The binder covers a patch of a carboxypeptidase regulatory-like domain-containing protein from Nitrosomonadales, where a helix, a short strand and nearby loops present phenylalanine, leucine and methionine side chains among polar neighbors. A helical stretch near the target's N-terminus adds to the surface. Every structure and outcome here is computed, and none comes from a binding experiment.

Target sequence: MKRHCYQAIVLSILFSAMQFNSAMAAGKEPLSHKADIQFLSGGVGHDEVLSMRQFAKNFTLNLLFSEGVAGQAVTDVNVNIYDENSALVFRLKDSKPLLYVNLPAGTYTILANNNGAKLRHKVSISEGANQKVILNWKNEDLDSRTTTDVVAH

Starting binder sequence: QYLSFEETRKIFNYYFPDKILEYFRDNKGAFVNAAFQTHAYLKEKGIGVSLSDWAKLIQEALKKLD

The two are predicted to dock like this:
């Protein structure tokens, strides 16, 4: 039993290594390329929240998506980030409540859209910074989202 | 069922040996992202890797990059 478990793990590792090593060998720059913005989206469930919080400072921007006075976590957030020239530099569909993004130093505009309810936030990132931003949909903001969802009944 | 910490460490060291970690020295966020993606892949394949243990190994690796 345990020996077959180890054999399955070893085979899975070798299979994953073929795919992973191919990406690392062919594109030695996939994790450090100039155009790609590294990010981590998560925070669904207690274990994921606890694990992600340990690494918040490894990203220059930490976003939390919440709604209402109680600050309830919001999922399925569409995120666009624009630089100071209004060029789109980061896009993520269906983000989970915690979103860590490694933005270079600069000034950015964040557009967060939850089912039609939009929030806009301007942020300045310093080199080596860890900027924390809470985006909260209040009752007024939720009206446009609620109208869309309720009408779809 | 989760693997032991030592079994988890062997898997972690397979994906992130020191030569791979060196590529991340100046971009620790990229390393953290890659490590979380690797855990998600292992979970998708049905390999029971504790996220708590995996996070401990990420922290150990980050200290090597300091």
């Amino acid at each position: 039993m345990k020996r077959h478990c180890y054999q399955a793990i070893v085979l899975s590792i070798l299979f994953s290594a073929m795919q992973f090593n191919s990406a690392m060998a062919a594109g030695k720059e996939p994790l450090s390329h100039k155009a790609d913005i590294q990010f981590l989206s998560g925070g669904v469930g207690h274990d994921e929240v606890l694990s992600m919080r340990q690494f918040a400072k490894n990203f220059t921007l930490n976003l939390l998506f919440s709604e209402g006075v109680a600050g309830q976590a919001v999922t399925d957030v569409n995120v666009n980030i624009y630089d100071e020239n209004s060029a789109l530099v980061f896009r993520l569909k269906d983000s989970k409540p915690l979103l860590y993004v490694n933005l270079p130093a600069g000034t950015y505009t964040i557009l967060a859209n939850n089912n039609g309810a939009k929030l806009r936030h301007k942020v300045s990132i310093s080199e080596g910074a860890n900027q924390k931003v809470i985006l909260n949909w209040k009752n007024e903001d939720l009206d446009s989202r609620t109208t869309t969802d309720v009408v779809a009944h | 069922q989760y693997l032991s910490f030592e079994e988890t460490r062997k898997i972690f060291n397979y994906y992130f040996p020191d030569k791979i970690l060196e590529y991340f020295r100046d971009n620790k966020g990229a390393f953290v992202n890659a490590a979380f993606q690797t855990h998600a892949y292992l979970k998708e394949k049905g390999i029971g890797v504790s996220l708590s243990d995996w996070a401990k190994l990420i922290q150990e690796a980050l200290k090597k990059l300091d």

The binder has 66 residues and four helices. Its third and fourth helices gather around target Phe55, while its first lies against target Ile9, Ile13, Ser16 and Ala17. Each candidate is made from, and compared with, the best design so far, called the parent sequence.

## Candidate 1: position 55

Changing alanine 55 to isoleucine, in the binder's fourth helix, has a strongly negative predicted effect. The alanine rests against target Phe55, and with isoleucine no reliable bound arrangement emerges. A larger, branched side chain probably cannot fit where the helices meet.

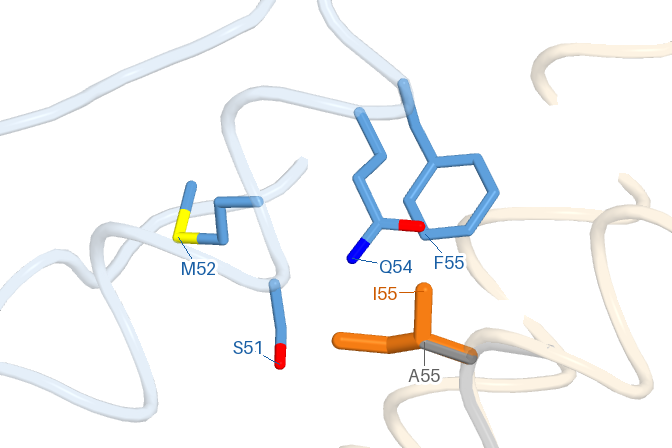
Alanine 55 to isoleucine, laid onto the parent's pose, with the old side chain gray, the new one orange, and target Ser51, Met52, Gln54 and Phe55 blue. Only one of the repeated predictions is pictured each time, with dashes for its possible hydrogen bonds; the discussion ignores those that don't recur across predictions.

## Candidate 2: position 15

Tyrosine 15 to leucine, in the first helix, leaves predicted binding about the same. The tyrosine touches target Ser16, whereas the leucine meets target Ile13 in a shifted pose. One modest contact seems to stand in for another, and the parent sequence stays.

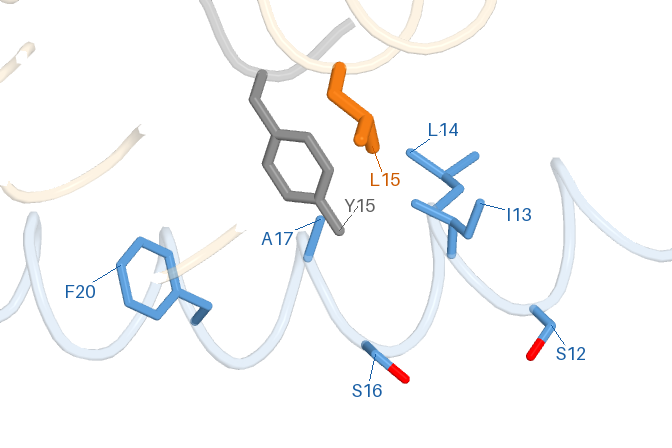
Tyrosine 15 to leucine, near target Ile13, Ser16 and Ala17.

## Candidate 3: positions 24, 36 and 58

With phenylalanine 24 to leucine, phenylalanine 36 to leucine and isoleucine 58 to tyrosine, the candidate is predicted to bind much worse. It has no dependable placement on the target. In the parent, Phe24 lacks a stable target contact, Ile58 meets target Phe55, and Phe36 spans target Leu40, Ser51, Met52 and Phe55. Losing that broad third-helix ring is a plausible cause, although the replacements cannot be separated.

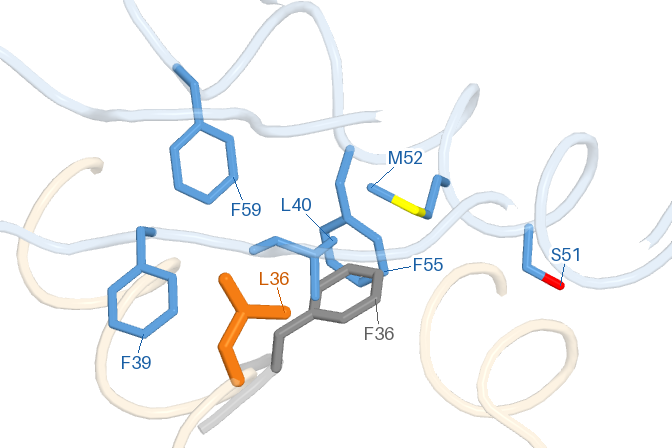
Phenylalanine 36 to leucine, among target Leu40, Ser51, Met52 and Phe55.

## Candidate 4: position 34

Alanine 34 to lysine, in the third helix, has an essentially neutral predicted effect. The alanine has no consistent partner, while the longer lysine reaches target Phe20. The added contact brings no clear advantage, and the replacement is not kept.

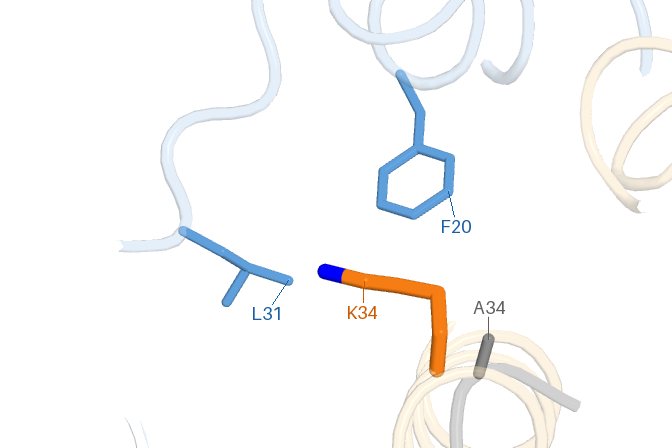
Alanine 34 to lysine, with target Phe20 and Leu31.

## Candidate 5: positions 14, 20 and 33

This candidate combines tyrosine 14 to lysine, isoleucine 20 to threonine and asparagine 33 to isoleucine, and is predicted to bind much better. The pose shifts. Binder Lys14 gives up the tyrosine's contacts with target Ile13 and Ala17, and position 20 has no lasting target contact before or after.

In the third helix, Asn33 hydrogen-bonds to target Gln38, whereas Ile33 nestles against target Gln38, Phe39 and Phe59. A hydrophobic side chain plausibly suits those aromatic neighbors, but no candidate isolates its contribution. All three replacements enter the parent sequence.

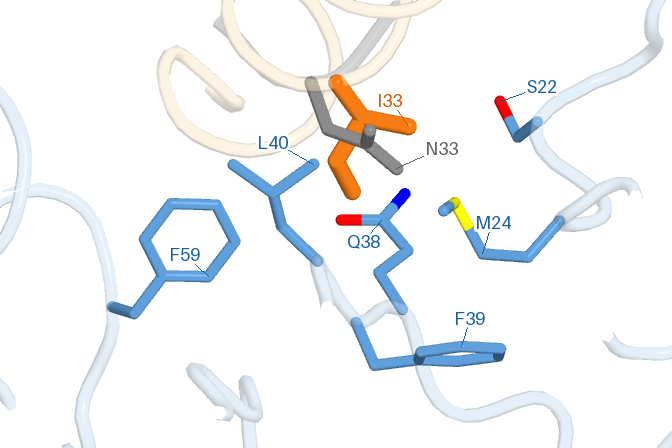
Asparagine 33 to isoleucine, with the old binder laid onto the new pose, beside target Gln38, Phe39 and Phe59.

## Candidate 6: positions 28, 30 and 35

For lysine 28 to alanine, alanine 30 to glutamine and alanine 35 to leucine, the predicted effect is strongly negative. In the parent's third helix, Lys28 and Ala30 graze target Asn58 and Gln38 respectively, and Ala35 lies against target Ile13. The candidate yields no convincing complex. Enlarging the alanines may crowd the interface, though no single replacement can be blamed.

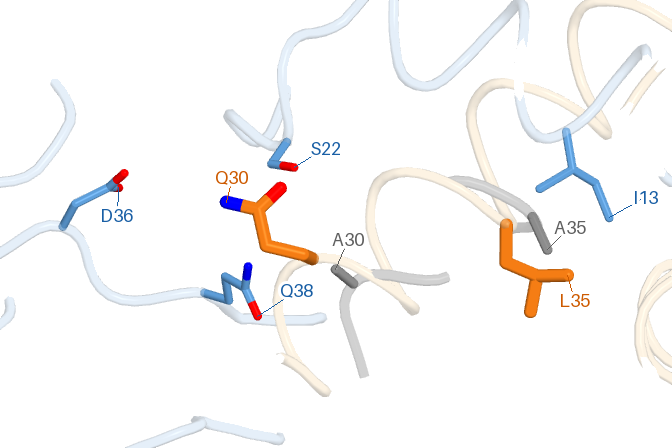
Alanine 30 to glutamine and alanine 35 to leucine, laid onto the parent's pose, near target Ile13 and Gln38.

## Candidate 7: positions 32, 38 and 58

Valine 32 to tyrosine, threonine 38 to leucine and isoleucine 58 to leucine together make predicted binding much worse. How this candidate would sit is uncertain. The parent's compact Val32 fits against target Phe55, Asn58 and Phe59, where tyrosine may be too large. Binder Leu38 also lacks the hydroxyl available for threonine's hydrogen bond to target Ser16, and Leu58 reshapes a side chain that meets target Phe55. Any of these could contribute.

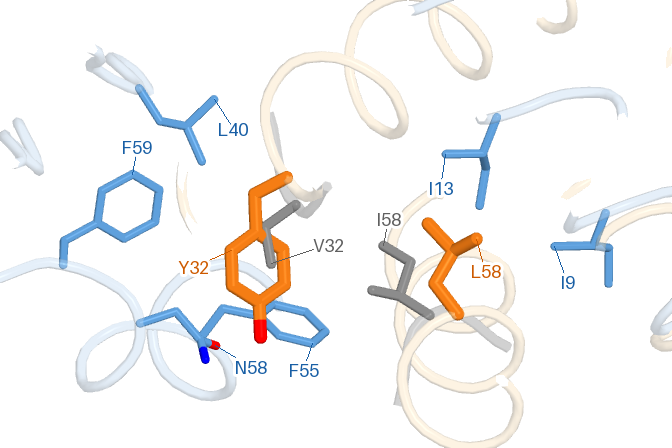
Valine 32 to tyrosine and isoleucine 58 to leucine, laid onto the parent's pose, with target Phe55, Asn58 and Phe59.

## Candidate 8: positions 32, 57 and 59

A binder carrying valine 32 to phenylalanine, leucine 57 to tyrosine and glutamine 59 to lysine is predicted to bind much worse. An aromatic ring at position 32 again coincides with an ill-defined complex, suggesting limited room. The other replacements may matter too: the parent's Leu57 touches target Ile9, and its Gln59 hydrogen-bonds to target Gln54 while leaning on target Phe55.

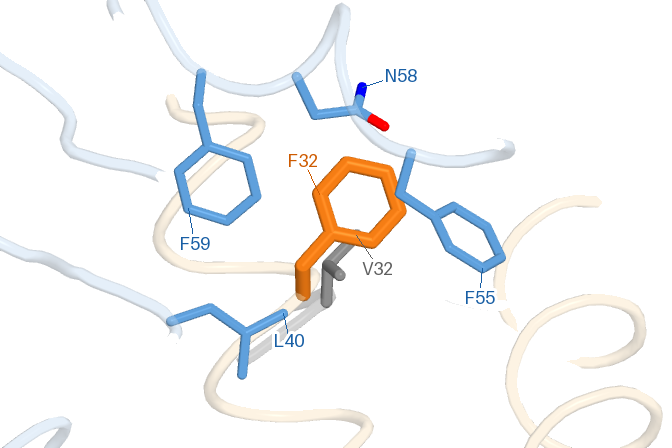
Valine 32 to phenylalanine, laid onto the parent's pose, with target Leu40, Phe55, Asn58 and Phe59.

## Candidate 9: position 16

Predicted binding is about unchanged by phenylalanine 16 to tyrosine, in a binder loop. Both rings touch target Met18. The tyrosine loses target Phe15, which binder Phe12 picks up, so the extra hydroxyl appears to be accommodated. The parent keeps phenylalanine.

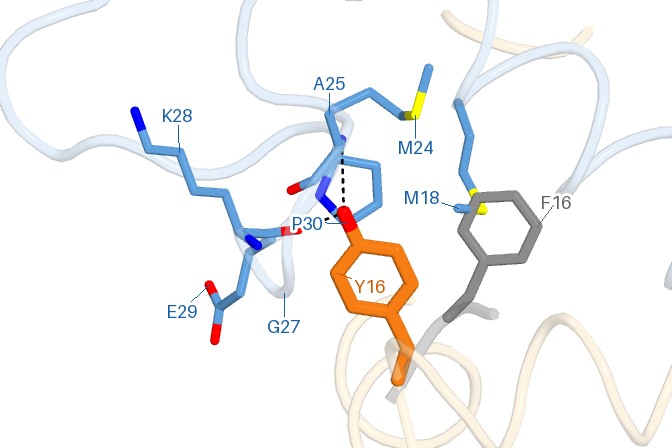
Phenylalanine 16 to tyrosine, with the old binder laid onto the new pose, near target Met18 and Met24.

## Candidate 10: position 58

Isoleucine 58 to phenylalanine, in the fourth helix, has a negative predicted effect. Either side chain reaches target Phe55, but with the ring the binder moves, gaining contacts with target Ala25 and Asp47 and losing others with target His4 and Leu14. The extra bulk may force a less favorable seating.

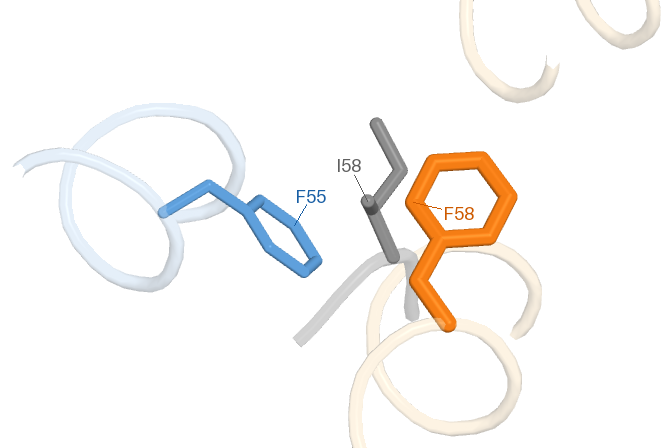
Isoleucine 58 to phenylalanine, with the old binder laid onto the new pose, beside target Phe55.

## Candidate 11: positions 16, 20 and 36

Combining phenylalanine 16 to tyrosine, threonine 20 to tyrosine and phenylalanine 36 to valine gives a candidate predicted to bind much worse. No trustworthy pose remains. The first replacement is neutral alone and binder Thr20 has no regular target partner, so suspicion falls mainly on position 36. Valine is probably too short to cover target Leu40, Ser51, Met52 and Phe55 as the ring does.

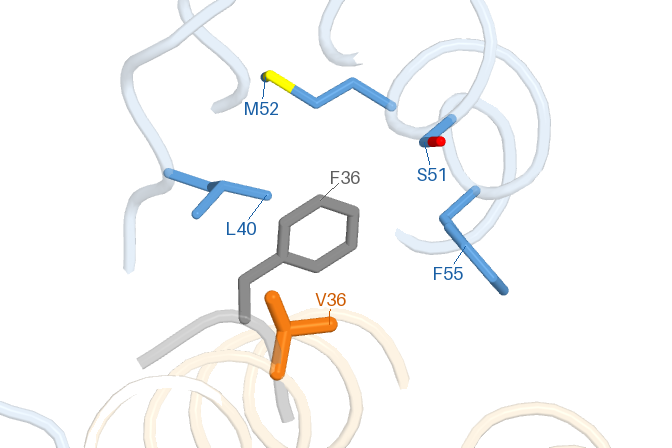
Phenylalanine 36 to valine, laid onto the parent's pose, with target Leu40, Ser51, Met52 and Phe55.

## Candidate 12: position 23

With tyrosine 23 to lysine, in the second helix, the binder is predicted to bind better. The tyrosine hydrogen-bonds to target Gln38, while the lysine only brushes target Gln7. As the pose changes, binder Leu51 gains target Asp47, and contacts with target His4, Leu11 and Leu14 are lost. These contacts do not readily explain the improvement. Lys23 joins the parent sequence.

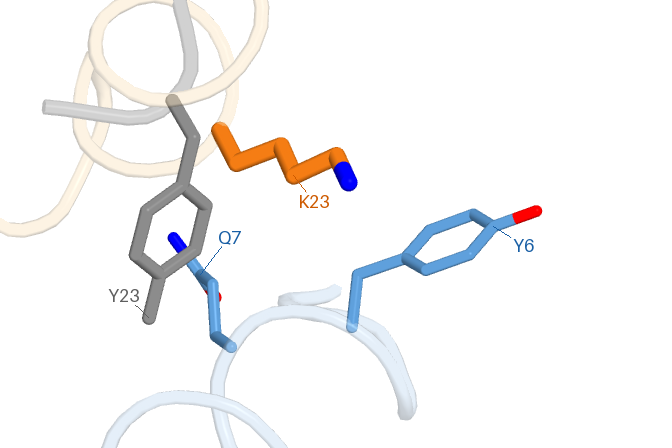
Tyrosine 23 to lysine, with the old binder laid onto the new pose, near target Tyr6 and Gln7.

## Candidate 13: position 27

Asparagine 27 to threonine, in the loop before the third helix, makes little predicted difference. A glancing contact with target Gln38 disappears, and the binder shifts so that its Ala55 meets target Ser51. Little seems to depend on the asparagine, which nevertheless stays.

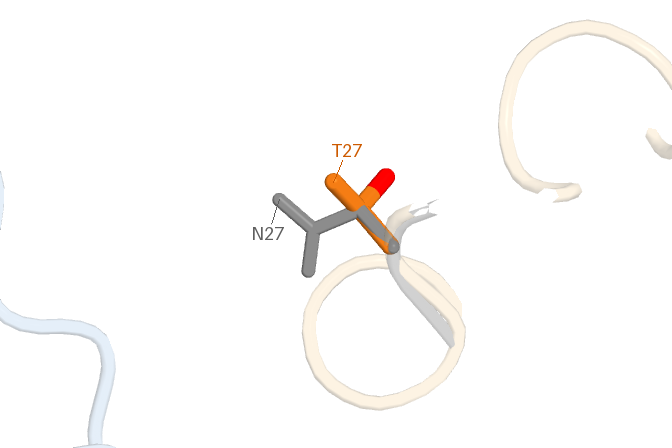
Asparagine 27 to threonine, with the old binder laid onto the new pose and no target residue close enough to draw.

## Candidate 14: position 62

The predicted effect of leucine 62 to aspartate, in the fourth helix, is strongly negative. Leucine helps cover target Phe55, whereas aspartate only skims target Asn58. In the altered pose, binder Val32, Phe36 and Ala55 lose touch with target Phe59, Met52 and Phe55 respectively. A short, charged side chain is a poor partner for a nonpolar ring, and it appears to loosen the surrounding interface.

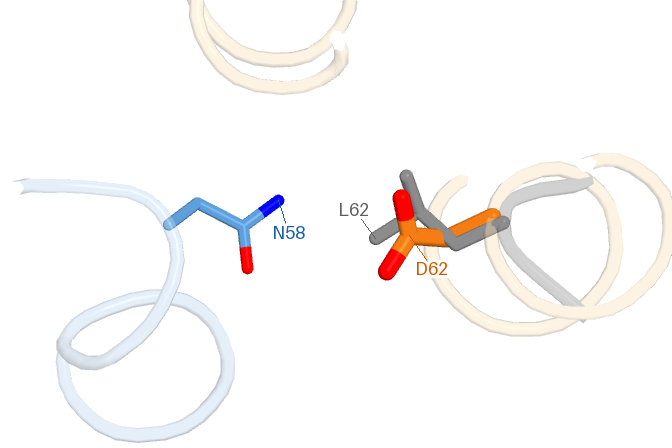
Leucine 62 to aspartate, with the old binder laid onto the new pose, near target Asn58.

## Candidate 15: position 55

Alanine 55 to asparagine makes predicted binding much worse. The asparagine still touches target Phe55 and adds a hydrogen bond to target Ser51, but the binder moves and its Leu51 loses target Asp47 and Glu48. Since both isoleucine and asparagine fare badly here, size is a likelier constraint than polarity.

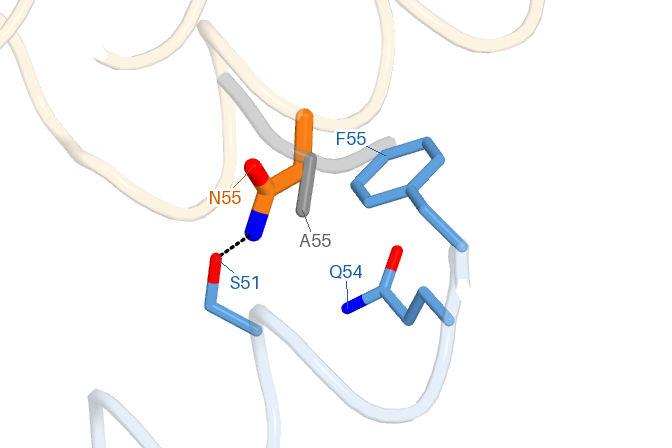
Alanine 55 to asparagine, with target Ser51, Gln54 and Phe55.

## Candidate 16: position 29

Glycine 29 to alanine, early in the third helix, has a positive predicted effect. Glycine makes only faint contact with target Gln38, Asn58, Phe59 and Asn102, while alanine settles against target Phe59 in an adjusted pose. Its methyl group probably fills a small gap, and alanine's greater preference for helices may also help. The replacement is carried forward.

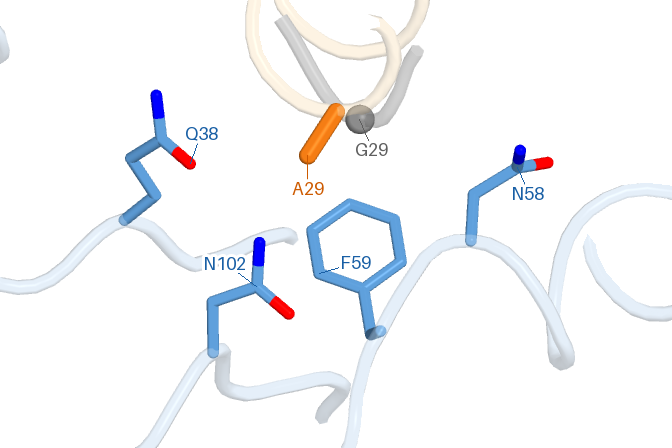
Glycine 29 to alanine, among target Gln38, Asn58, Phe59 and Asn102.

## Candidate 17: position 51

After changing leucine 51 to asparagine, in the fourth helix, the candidate is predicted to bind about as well as its parent. Leucine lies against target Glu48 and Ser51, while asparagine meets target Asp47 in a shifted pose. This polar edge apparently accepts either, and leucine remains.

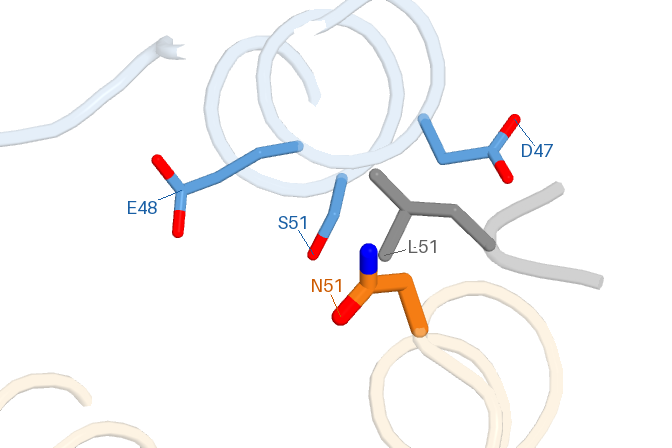
Leucine 51 to asparagine, with target Asp47, Glu48 and Ser51.

## What the predictions favor

Candidate 16 is the best of the series and is predicted to bind much better than the starting binder, with a confidently modelled interface. It differs from the start by Lys14, Thr20, Lys23, Ala29 and Ile33.

Final binder sequence: QYLSFEETRKIFNKYFPDKTLEKFRDNKAAFVIAAFQTHAYLKEKGIGVSLSDWAKLIQEALKKLD

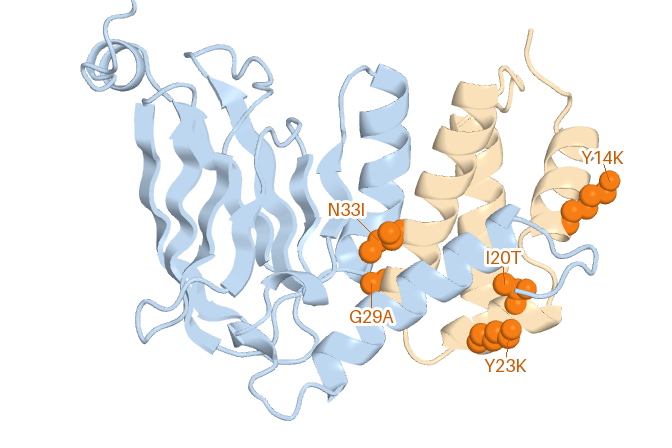
The whole final complex, with the target pale blue, the binder pale orange and the side chains that differ from the start as orange spheres.

The predictions favor a closely fitted, mostly hydrophobic face on the binder's third and fourth helices. Around target Phe55, that means a compact valine at binder position 32, a broad phenylalanine at 36, a small alanine at 55, and aliphatic side chains at 58 and 62. Beside target Phe59, it means alanine at 29 and probably isoleucine at 33. The preferences at 32, 33 and 36 are less certain because they come from combined replacements.

At the edges, binder Asn27 and Gln59 hydrogen-bond to target Gln38 and Gln54 respectively in the final model, though position 27 also accepts threonine, and position 51 accepts asparagine. Lysine is favored over tyrosine at 23, for unclear reasons. The predictions argue against added bulk at 55, phenylalanine at 58 and aspartate at 62, and probably against an aromatic ring at 32 or a smaller side chain at 36.